User: The target is a YopX protein domain-containing protein from Bacteroidota: MKYFKRHWDENRGDQYEIWGKSVWFFETGNNGEVLRQIEVYENGKILKYDNQNLEDEFGGLSDQNLDLSEFENYSIDKDEFENKWK

My starting antibody Fv, with heavy (HC) and light (LC) chains each numbered sequentially, is: VH: EVQLQESGPGLVKPSQSLSLTCTVTGYSIEDERTWNWLRQLPGNKLEWMGYIFGFVSTNYNPSLKRRISITRDTSKNQFFLQLNSVTTEDTATYYCARVDEKTEPGLGYWGQGTSVTVSS VL: DIQMTQTTSSLSASLGDRVTISCRASQDVSNYLNWYQQKPDGTVKLLIYYASNLYSGVPSRFSGSGSGTDYSLTISNLDQDDIATYFCQQYGSFPYTFGGGTKLEIK

Predicted starting complex, target first:
């Protein structure tokens, strides 16, 4: 399992624009398959997706692999991810 | 100058998958918020299909959610539509589109459209 | 889903005229409403966003108005370039939905 944390420096670009910018957390397999996903917005909104909670009205769990070469500098440990997931 | 161009097969058989590519030039797809697919069904019926945003997040029209997949390849500056298990009711002109930063979520940039017929 | 209704499907007018195209939502969309122009060749352009804001590069003879469930696009001083189909689109509630379109012809 691999774990990542990365800032998204733009607003969403949809009707939830006022949530602000966000920080994204990923749990992936070794090939970049996204297993869990957390989105943390400036206004305090937190979205969490996994295999049991694939989607809601705001979005969903990625159905595409992360490009691990673009994420290699954004690795975190499992404990940091789990603390945010709790 | 930002340009979007749809490409893919114009004819697809029922029960197969429809796959389209949107090629983006003049702008990086990593730097924009939502990258959308839409279609125009017979009778001028425009339907928003979904978008990809953030790194790999998607939001789909619930009417399509079990059949649709939107993905991207940042190295090619392209994003893709896959629609599974198509029927003749999926015959339409398909568009890719991007939001304009000043009008969010207004779609300020559209591709030219590509016609897809689903027929035996 | 919010239903968007453009009761007039086709409209015929003369050069220089002023026309108003109506759009009604099945529930309050709180000005989260855009207008698009689709030319006969299929090209689509954004005209108006947030019910009344003119998009960059759009002539000032286009204007949007309305609130709640009832919205209008007004085109003044009709020009040959205005031959198109006009669509309203709401983004007040997910999923985004479009009206059925109003085709404008110049006679």
């Amino acid at each position: 399992m691999k774990y990542f944390k990365r800032h998204w420096d733009e607003n969403r670009g949809d009707q939830y624009e006022i949530w602000g910018k966000s920080v994204w957390f990923f749990e992936t397999g070794n090939n970049g398959e996204v297993l869990r996903q957390i989105e943390v917005y400036e206004n305090g909104k937190i979205l969490k997706y996994d295999n049991q909670n694939l989607e809601d009205e705001f979005g969903g769990l990625s159905d595409q692999n992360l490009d691990l070469s673009e994420f290699e500098n954004y690795s975190i440990d499992k404990d940091e991810f789990e603390n945010k997931w709790k | 100058e930002v340009q979007l161009q749809e490409s893919g097969p114009g004819l697809v058989k029922p029960s197969q998958s429809l796959s389209l590519t949107c090629t983006v030039t003049g702008y990086s797809i990593e730097d924009e918020r939502t990258w959308n697919w839409l279609r125009q069904l017979p009778g001028n019926k425009l339907e928003w299909m979904g978008y990809i945003f953030g790194f790999v997040s998607t939001n789909y029209n619930p009417s399509l959610k079990r059949r649709i997949s939107i993905t991207r390849d940042t190295s090619k500056n392209q994003f893709f539509l896959q629609l599974n298990s198509v029927t003749t009711e999926d015959t339409a002109t398909y568009y890719c589109a991007r939001v304009d930063e000043k009008t969010e979520p207004g779609l300020g940039y559209w591709g030219q459209g590509t016609s897809v017929t689903v027929s035996s | 889903d919010i239903q968007m209704t453009q009761t007039t499907s086709s409209l015929s007018a003369s050069l220089g005229d002023r026309v108003t195209i109506s759009c009604r939502a099945s529930q309050d969309v709180s000005n989260y409403l855009n207008w698009y122009q689709q030319k006969p060749d299929g090209t689509v352009k954004l005209l108006i966003y947030y019910a009344s804001n003119l998009y960059s590069g759009v002539p000032s003879r286009f204007s949007g108005s309305g609130s709640g469930t009832d919205y209008s696009l007004t085109i003044s001083n009709l020009d040959q370039d205005d031959i198109a189909t006009y669509f309203c689109q709401q983004y007040g509630s997910f999923p985004y939905t479009f009206g059925g379109g109003t085709k404008l012809e110049i006679k």

Advisor: All structures and binding effects here are computed predictions, not measurements.

User: Should I prioritize HC E104I with P105R?

Advisor: No, predicted binding falls sharply. HC Glu104 sits near the like-charged target Glu17, and HC Pro105 rests against target Asp14. The new charges look suitable, but the mutant cannot be placed reliably, so contacts don't explain the fall.

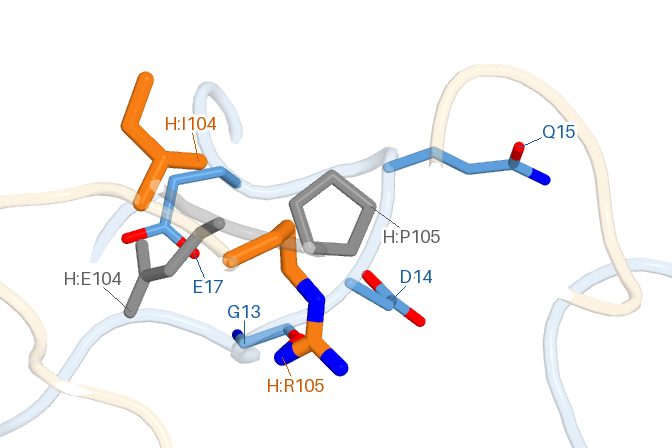
HC E104I and P105R near target Asp14 and Glu17, with old side chains gray, new ones orange and target residues blue. The close-ups each come from a single predicted structure, whose polar contacts are dashed; some don't hold up in repeat predictions, and the text doesn't count them.

User: Would ordering HC F53L and V56I with LC F94L give me a better binder?

Advisor: No, a worse one is predicted. In the template, HC Phe53 meets target Arg12 and Trp24, HC Val56 meets target Phe26, Ser62 and Leu66, and LC Phe94 grazes the surface. The mutant's pose is uncertain, and no single change can be blamed.

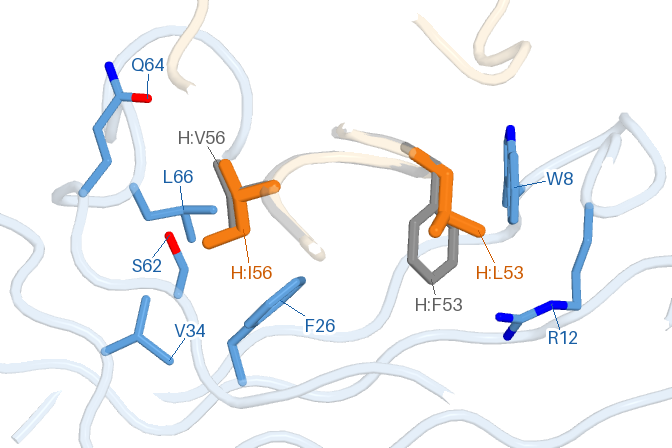
HC F53L and V56I near target Arg12, Phe26 and Leu66.

User: What's the effect of HC T34N with Y60K?

Advisor: Positive, by prediction, so this becomes the template. HC Thr34 only leans on target Gly13, whereas Asn34 hydrogen-bonds to the backbone of target Arg12 and Gly13. HC Lys60 replaces tyrosine's hydrogen bond to target Asp63 with a salt bridge. Either change could account for the gain.

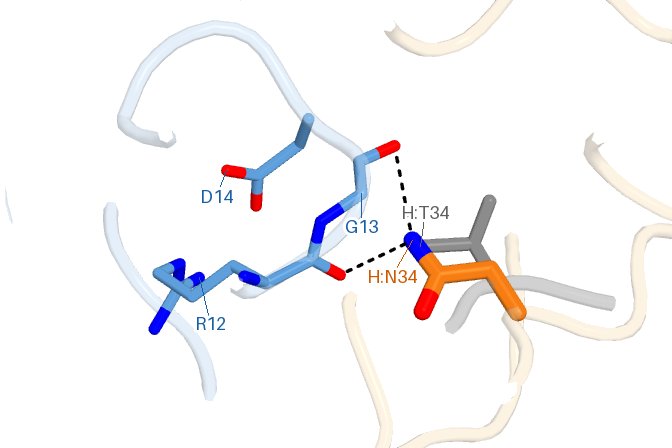
HC T34N beside target Arg12 and Gly13.

User: Is HC V56G likely to reinforce the interaction?

Advisor: Yes, reinforcement is predicted, and the change is kept. Glycine retains the backbone hydrogen bond to target Ser62 but gives up valine's packing there and against target Gln64 and Leu66. HC Phe53 now reaches target Trp8, and HC Phe55 target His7, suggesting that less bulk lets the loop settle better.

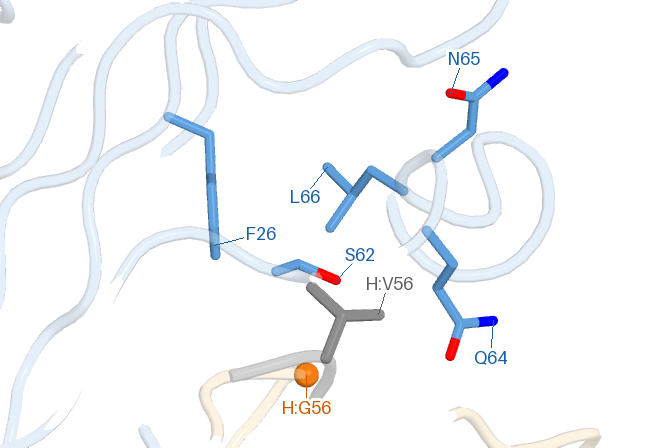
HC V56G beside target Ser62, Gln64 and Leu66.

User: Does the HC S57K mutant lose or gain affinity?

Advisor: It gains predicted affinity and becomes the template. Serine touches target Trp24 and hydrogen-bonds to the backbone of target Gly60. The longer lysine still lies against both, and forms a salt bridge with target Glu39 and a hydrogen bond to target Tyr49, despite nearby target Arg12. Which difference matters is unclear.

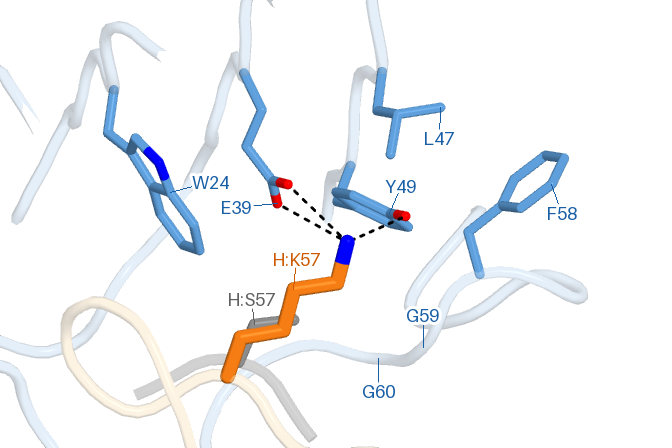
HC S57K among target Trp24, Glu39 and Tyr49.

User: Should HC E30K be a priority?

Advisor: Not particularly; predicted binding is about unchanged, and the template stays. HC Glu30 sits near the like-charged target Glu70, but lysine only brushes that residue without forming a salt bridge.

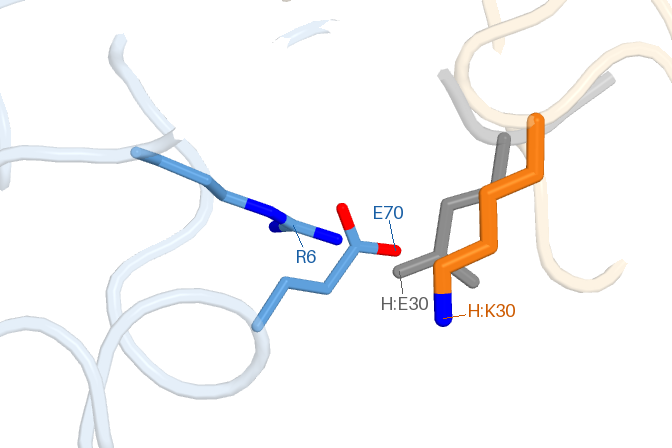
HC E30K near target Arg6 and Glu70.

User: Would HC N34V with Y51W give me a better binder?

Advisor: No, a much worse one is expected. Valine's side chain cannot make asparagine's hydrogen bonds to the target backbone, and tryptophan loses tyrosine's hydrogen bond and packing with target Asp14. This target loop seems to need well-placed polar partners.

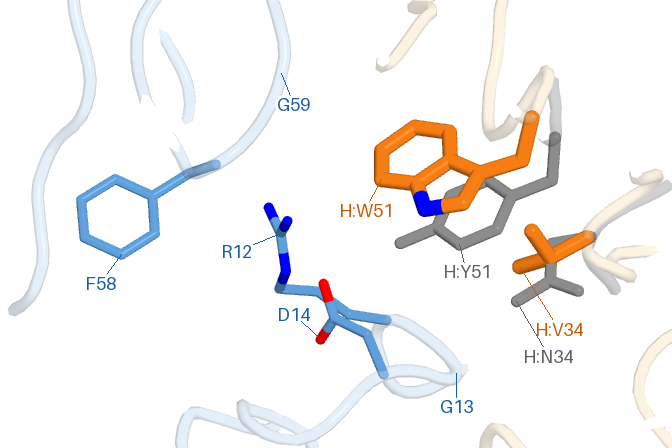
HC N34V and Y51W near target Arg12, Gly13 and Asp14.

User: What's the effect of HC K57G?

Advisor: Neutral, as modelled, so the template keeps lysine. Glycine loses the bonds to target Glu39 and Tyr49, while HC Tyr51 gains a hydrogen bond to target Arg12, and HC Asn59 to the backbone of target Phe58. These may compensate, or lysine's salt bridge may be worth little.

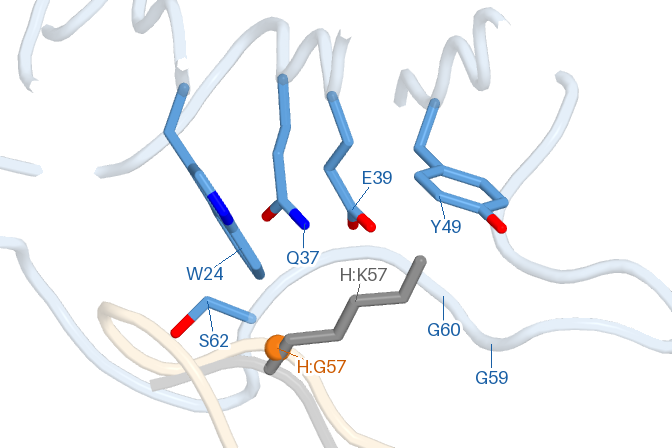
HC K57G near target Trp24, Glu39 and Tyr49.

User: Is HC F53D likely to strengthen the interaction?

Advisor: No, it is predicted to undermine it badly. HC Phe53 nestles against target Trp8, Arg12 and Trp24. No dependable pose emerges for aspartate, but a small charged group probably suits this largely aromatic patch poorly.

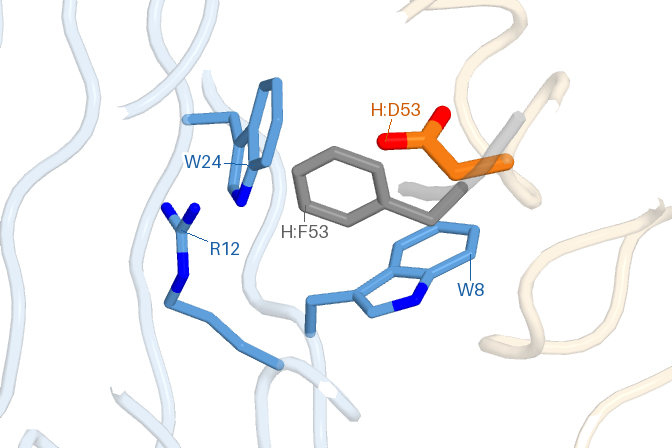
HC F53D among target Trp8, Arg12 and Trp24.

User: Does HC R33L with N34T lose or gain affinity?

Advisor: It loses a great deal of predicted affinity. Leucine drops arginine's salt bridge to target Glu10, while threonine hydrogen-bonds to the target backbone at Gly13 but not Arg12. Both losses could contribute.

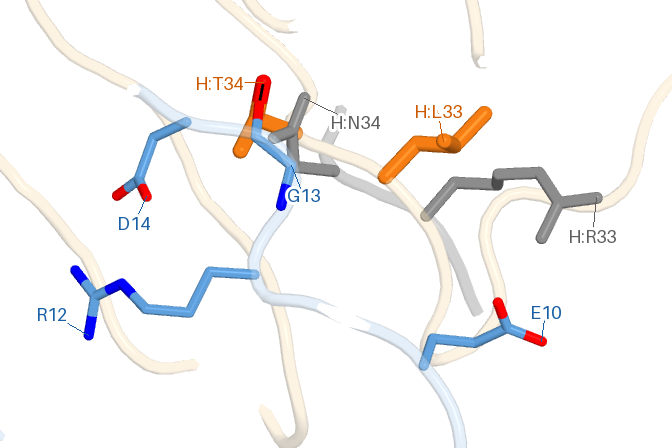
HC R33L and N34T near target Glu10, Arg12 and Gly13.

User: Should I prioritize HC E32G and K57G with LC G92Y?

Advisor: Yes, predicted binding rises, and all three enter the template. HC Gly32 removes a negative charge beside target Glu10, HC Gly57 sheds lysine's bonds, and LC Tyr92, like the glycine before it, only skims target Gln15. HC Arg33 also gains a salt bridge to target Glu17. Since K57G alone is neutral, relief of repulsion is a plausible cause, though it isn't isolated.

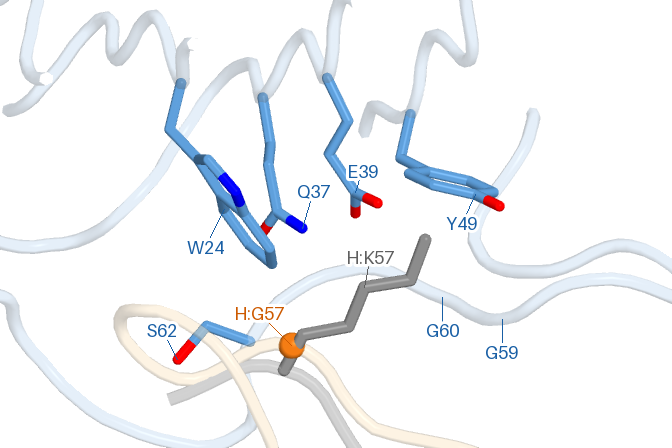
HC K57G near target Trp24, Gln37 and Gly60.

User: Would ordering HC E30I improve on what I have now?

Advisor: No, an equivalent binder is predicted, so the template stands. Isoleucine removes the like charge near target Glu70 but makes only glancing contact. As with lysine here, little seems to depend on this position.

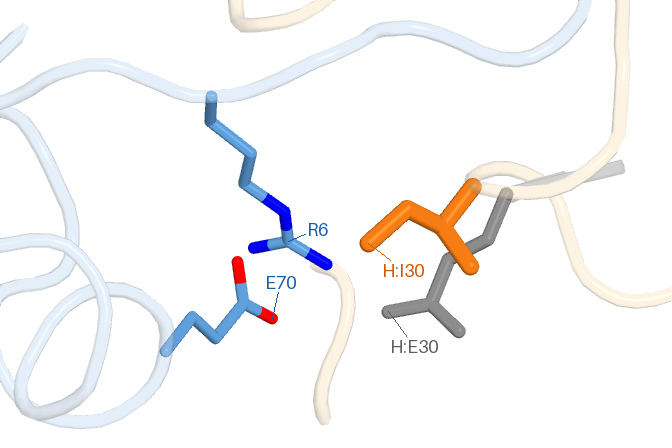
HC E30I near target Arg6 and Glu70.

User: How do HC N34G and V99S with LC Y91R affect binding?

Advisor: Negatively, and the predicted drop is large. HC Ser99 adds a hydrogen bond to the backbone of target Gly13, which valine hardly reaches. However, HC Gly34 loses asparagine's hydrogen bonds, LC Arg91 loses tyrosine's packing against target Gln15, and HC Arg33 no longer pairs with target Glu17.

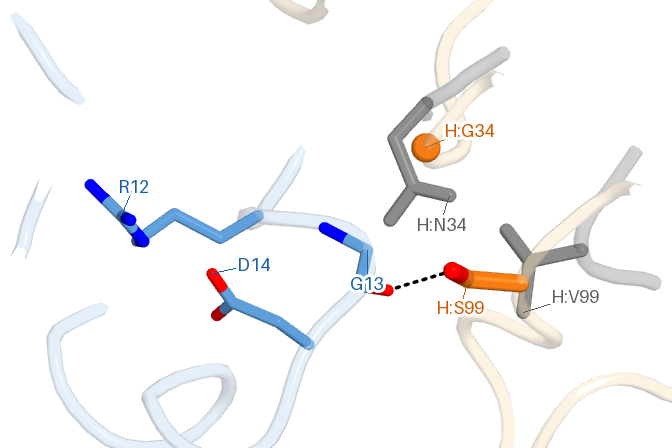
HC N34G and V99S beside target Arg12 and Gly13.

User: Are HC F53M and F55V with LC Y96H likely to reinforce the interaction?

Advisor: No, they are expected to weaken it severely. The template's HC Phe55 fits among target Trp8, Trp24, Phe26 and Phe71, with HC Phe53 alongside, and LC Tyr96 hydrogen-bonds to target Gln15. Losing those rings may spoil the fit, but the mutant's placement is too uncertain to tell.

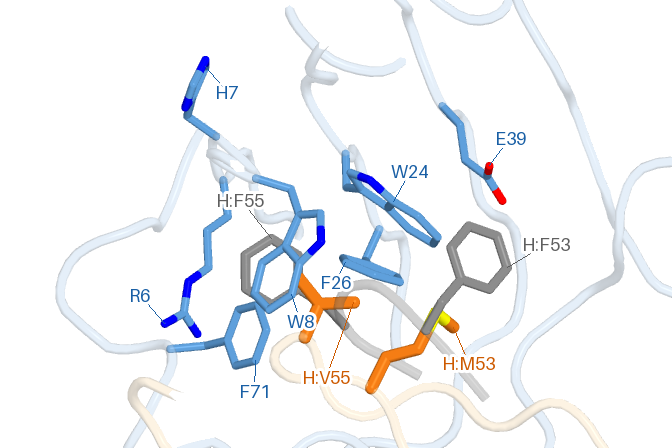
HC F53M and F55V among target Trp8, Trp24, Phe26 and Phe71.

User: Does the LC Y96T mutant lose or gain affinity?

Advisor: It loses predicted affinity heavily. Tyrosine lies against target Gln15 and hydrogen-bonds to it, while threonine, probably too short, holds no lasting contact. HC Arg33 also loses its salt bridge to target Glu17, so the effect may spread across the interface.

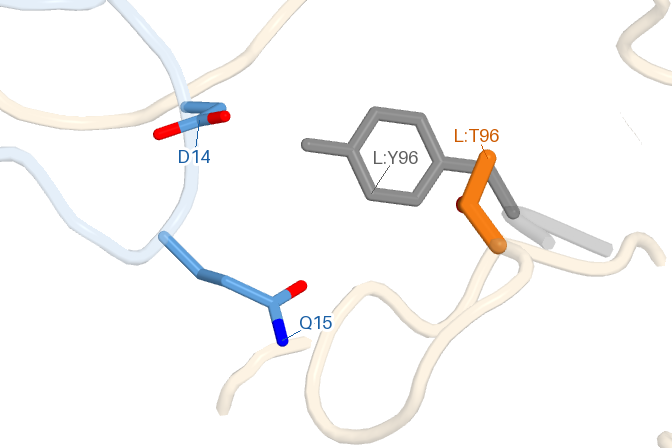
LC Y96T beside target Asp14 and Gln15.

User: Should I prioritize HC Y51I and I52R with LC Y96F?

Advisor: No, computed binding falls steeply. HC Arg52 gains a hydrogen bond to target Gln64, which isoleucine only grazes. But HC Ile51 loses the hydrogen bond to target Asp14, and LC Phe96 stays against target Gln15 without bonding to it. The tyrosine hydroxyls may matter, though neither is tested alone.

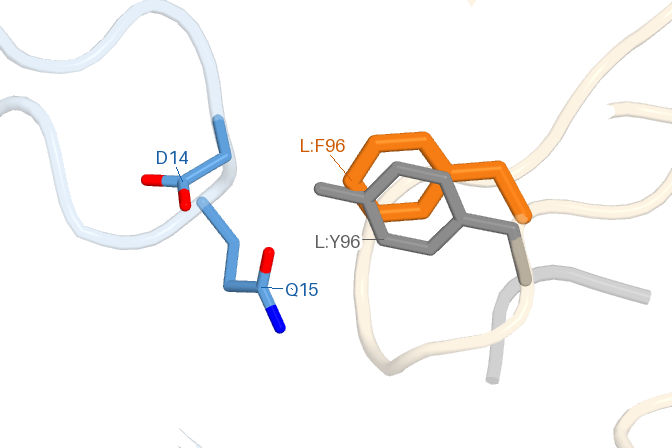
LC Y96F beside target Asp14 and Gln15.

User: Would HC R33P and F55I with LC S93T make a better binder?

Advisor: No, a worse one, by prediction. Proline forfeits arginine's salt bridges to target Glu10 and Glu17. Isoleucine keeps most of phenylalanine's neighbours, and LC position 93 hardly meets target Gln15 either way. The lost salt bridges are a reasonable suspect, but the changes aren't separated.

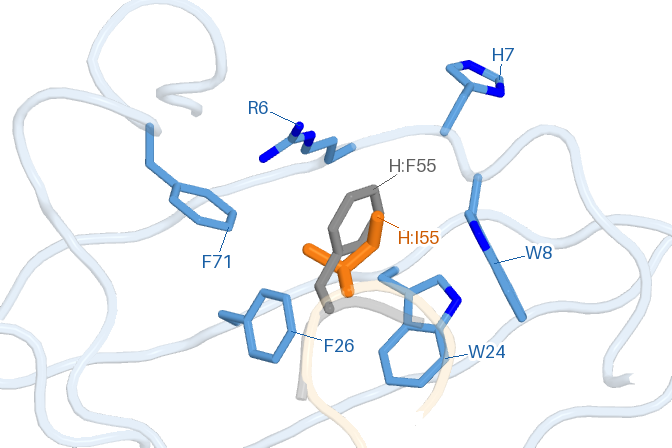
HC F55I among target Trp8, Trp24, Phe26 and Phe71.

User: What's the effect of HC V99L with LC F94Y?

Advisor: Negative, strongly so in the prediction. Leucine makes fuller contact with target Gly13 than valine does. Tyrosine trades phenylalanine's packing across target Asp14, Gln15 and Tyr16 for a hydrogen bond to Asp14, and HC Asn59 loses its bonds to the target backbone. The added bulk may disturb a close fit.

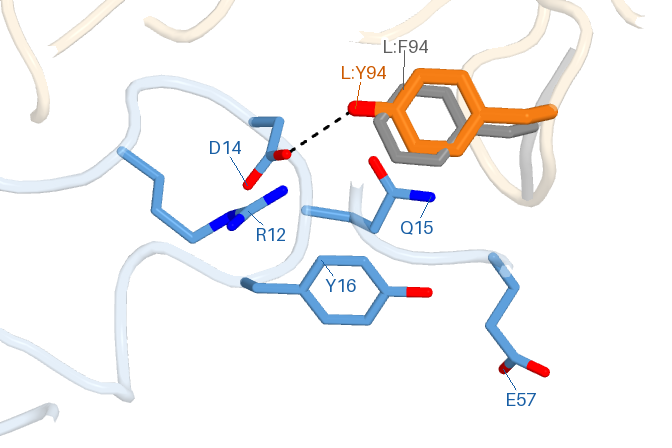
LC F94Y beside target Asp14, Gln15 and Tyr16.

User: Which design is best overall?

Advisor: The one carrying HC E32G, T34N, V56G, S57G and Y60K with LC G92Y. It is predicted to bind far better than the start, with a confidently modelled interface: VH: EVQLQESGPGLVKPSQSLSLTCTVTGYSIEDGRNWNWLRQLPGNKLEWMGYIFGFGGTNKNPSLKRRISITRDTSKNQFFLQLNSVTTEDTATYYCARVDEKTEPGLGYWGQGTSVTVSS VL: DIQMTQTTSSLSASLGDRVTISCRASQDVSNYLNWYQQKPDGTVKLLIYYASNLYSGVPSRFSGSGSGTDYSLTISNLDQDDIATYFCQQYYSFPYTFGGGTKLEIK

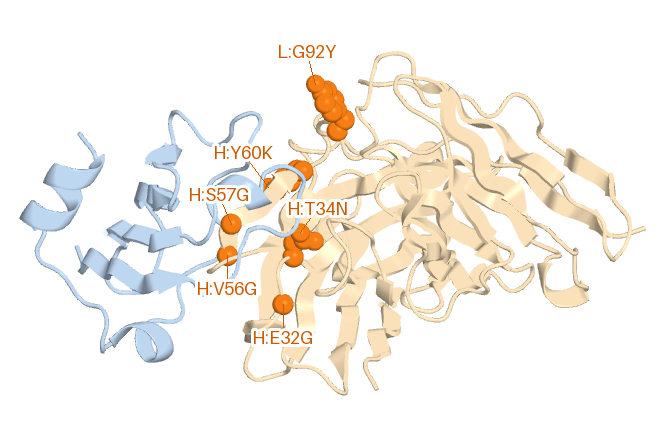
The final complex, with the target pale blue, the binder pale orange and side chains that differ from the start as orange spheres.

User: What does this target want from a binder?

Advisor: The predictions favor aromatic rings at HC 53 and 55 against the target's patch around Trp8 and Trp24. Along the target's Arg12 to Tyr16 loop, they favor hydrogen bonds from HC Asn34, HC Tyr51 and LC Tyr96, with packing from LC Tyr91 and Phe94. Positive side chains suit the acidic spots: HC Arg33 for target Glu10 and Glu17, and HC Lys60 for target Asp63. Glycine is favored at HC 56 and fits at HC 32, HC 57 takes lysine or glycine, and HC 30 seems indifferent.

They argue against putting an acid at HC 53 or shortening LC Tyr96, each shown by a single change. Less directly, the combined changes warn against removing the loop's hydrogen-bond partners or adding bulk beside it, even when a new contact appears in exchange.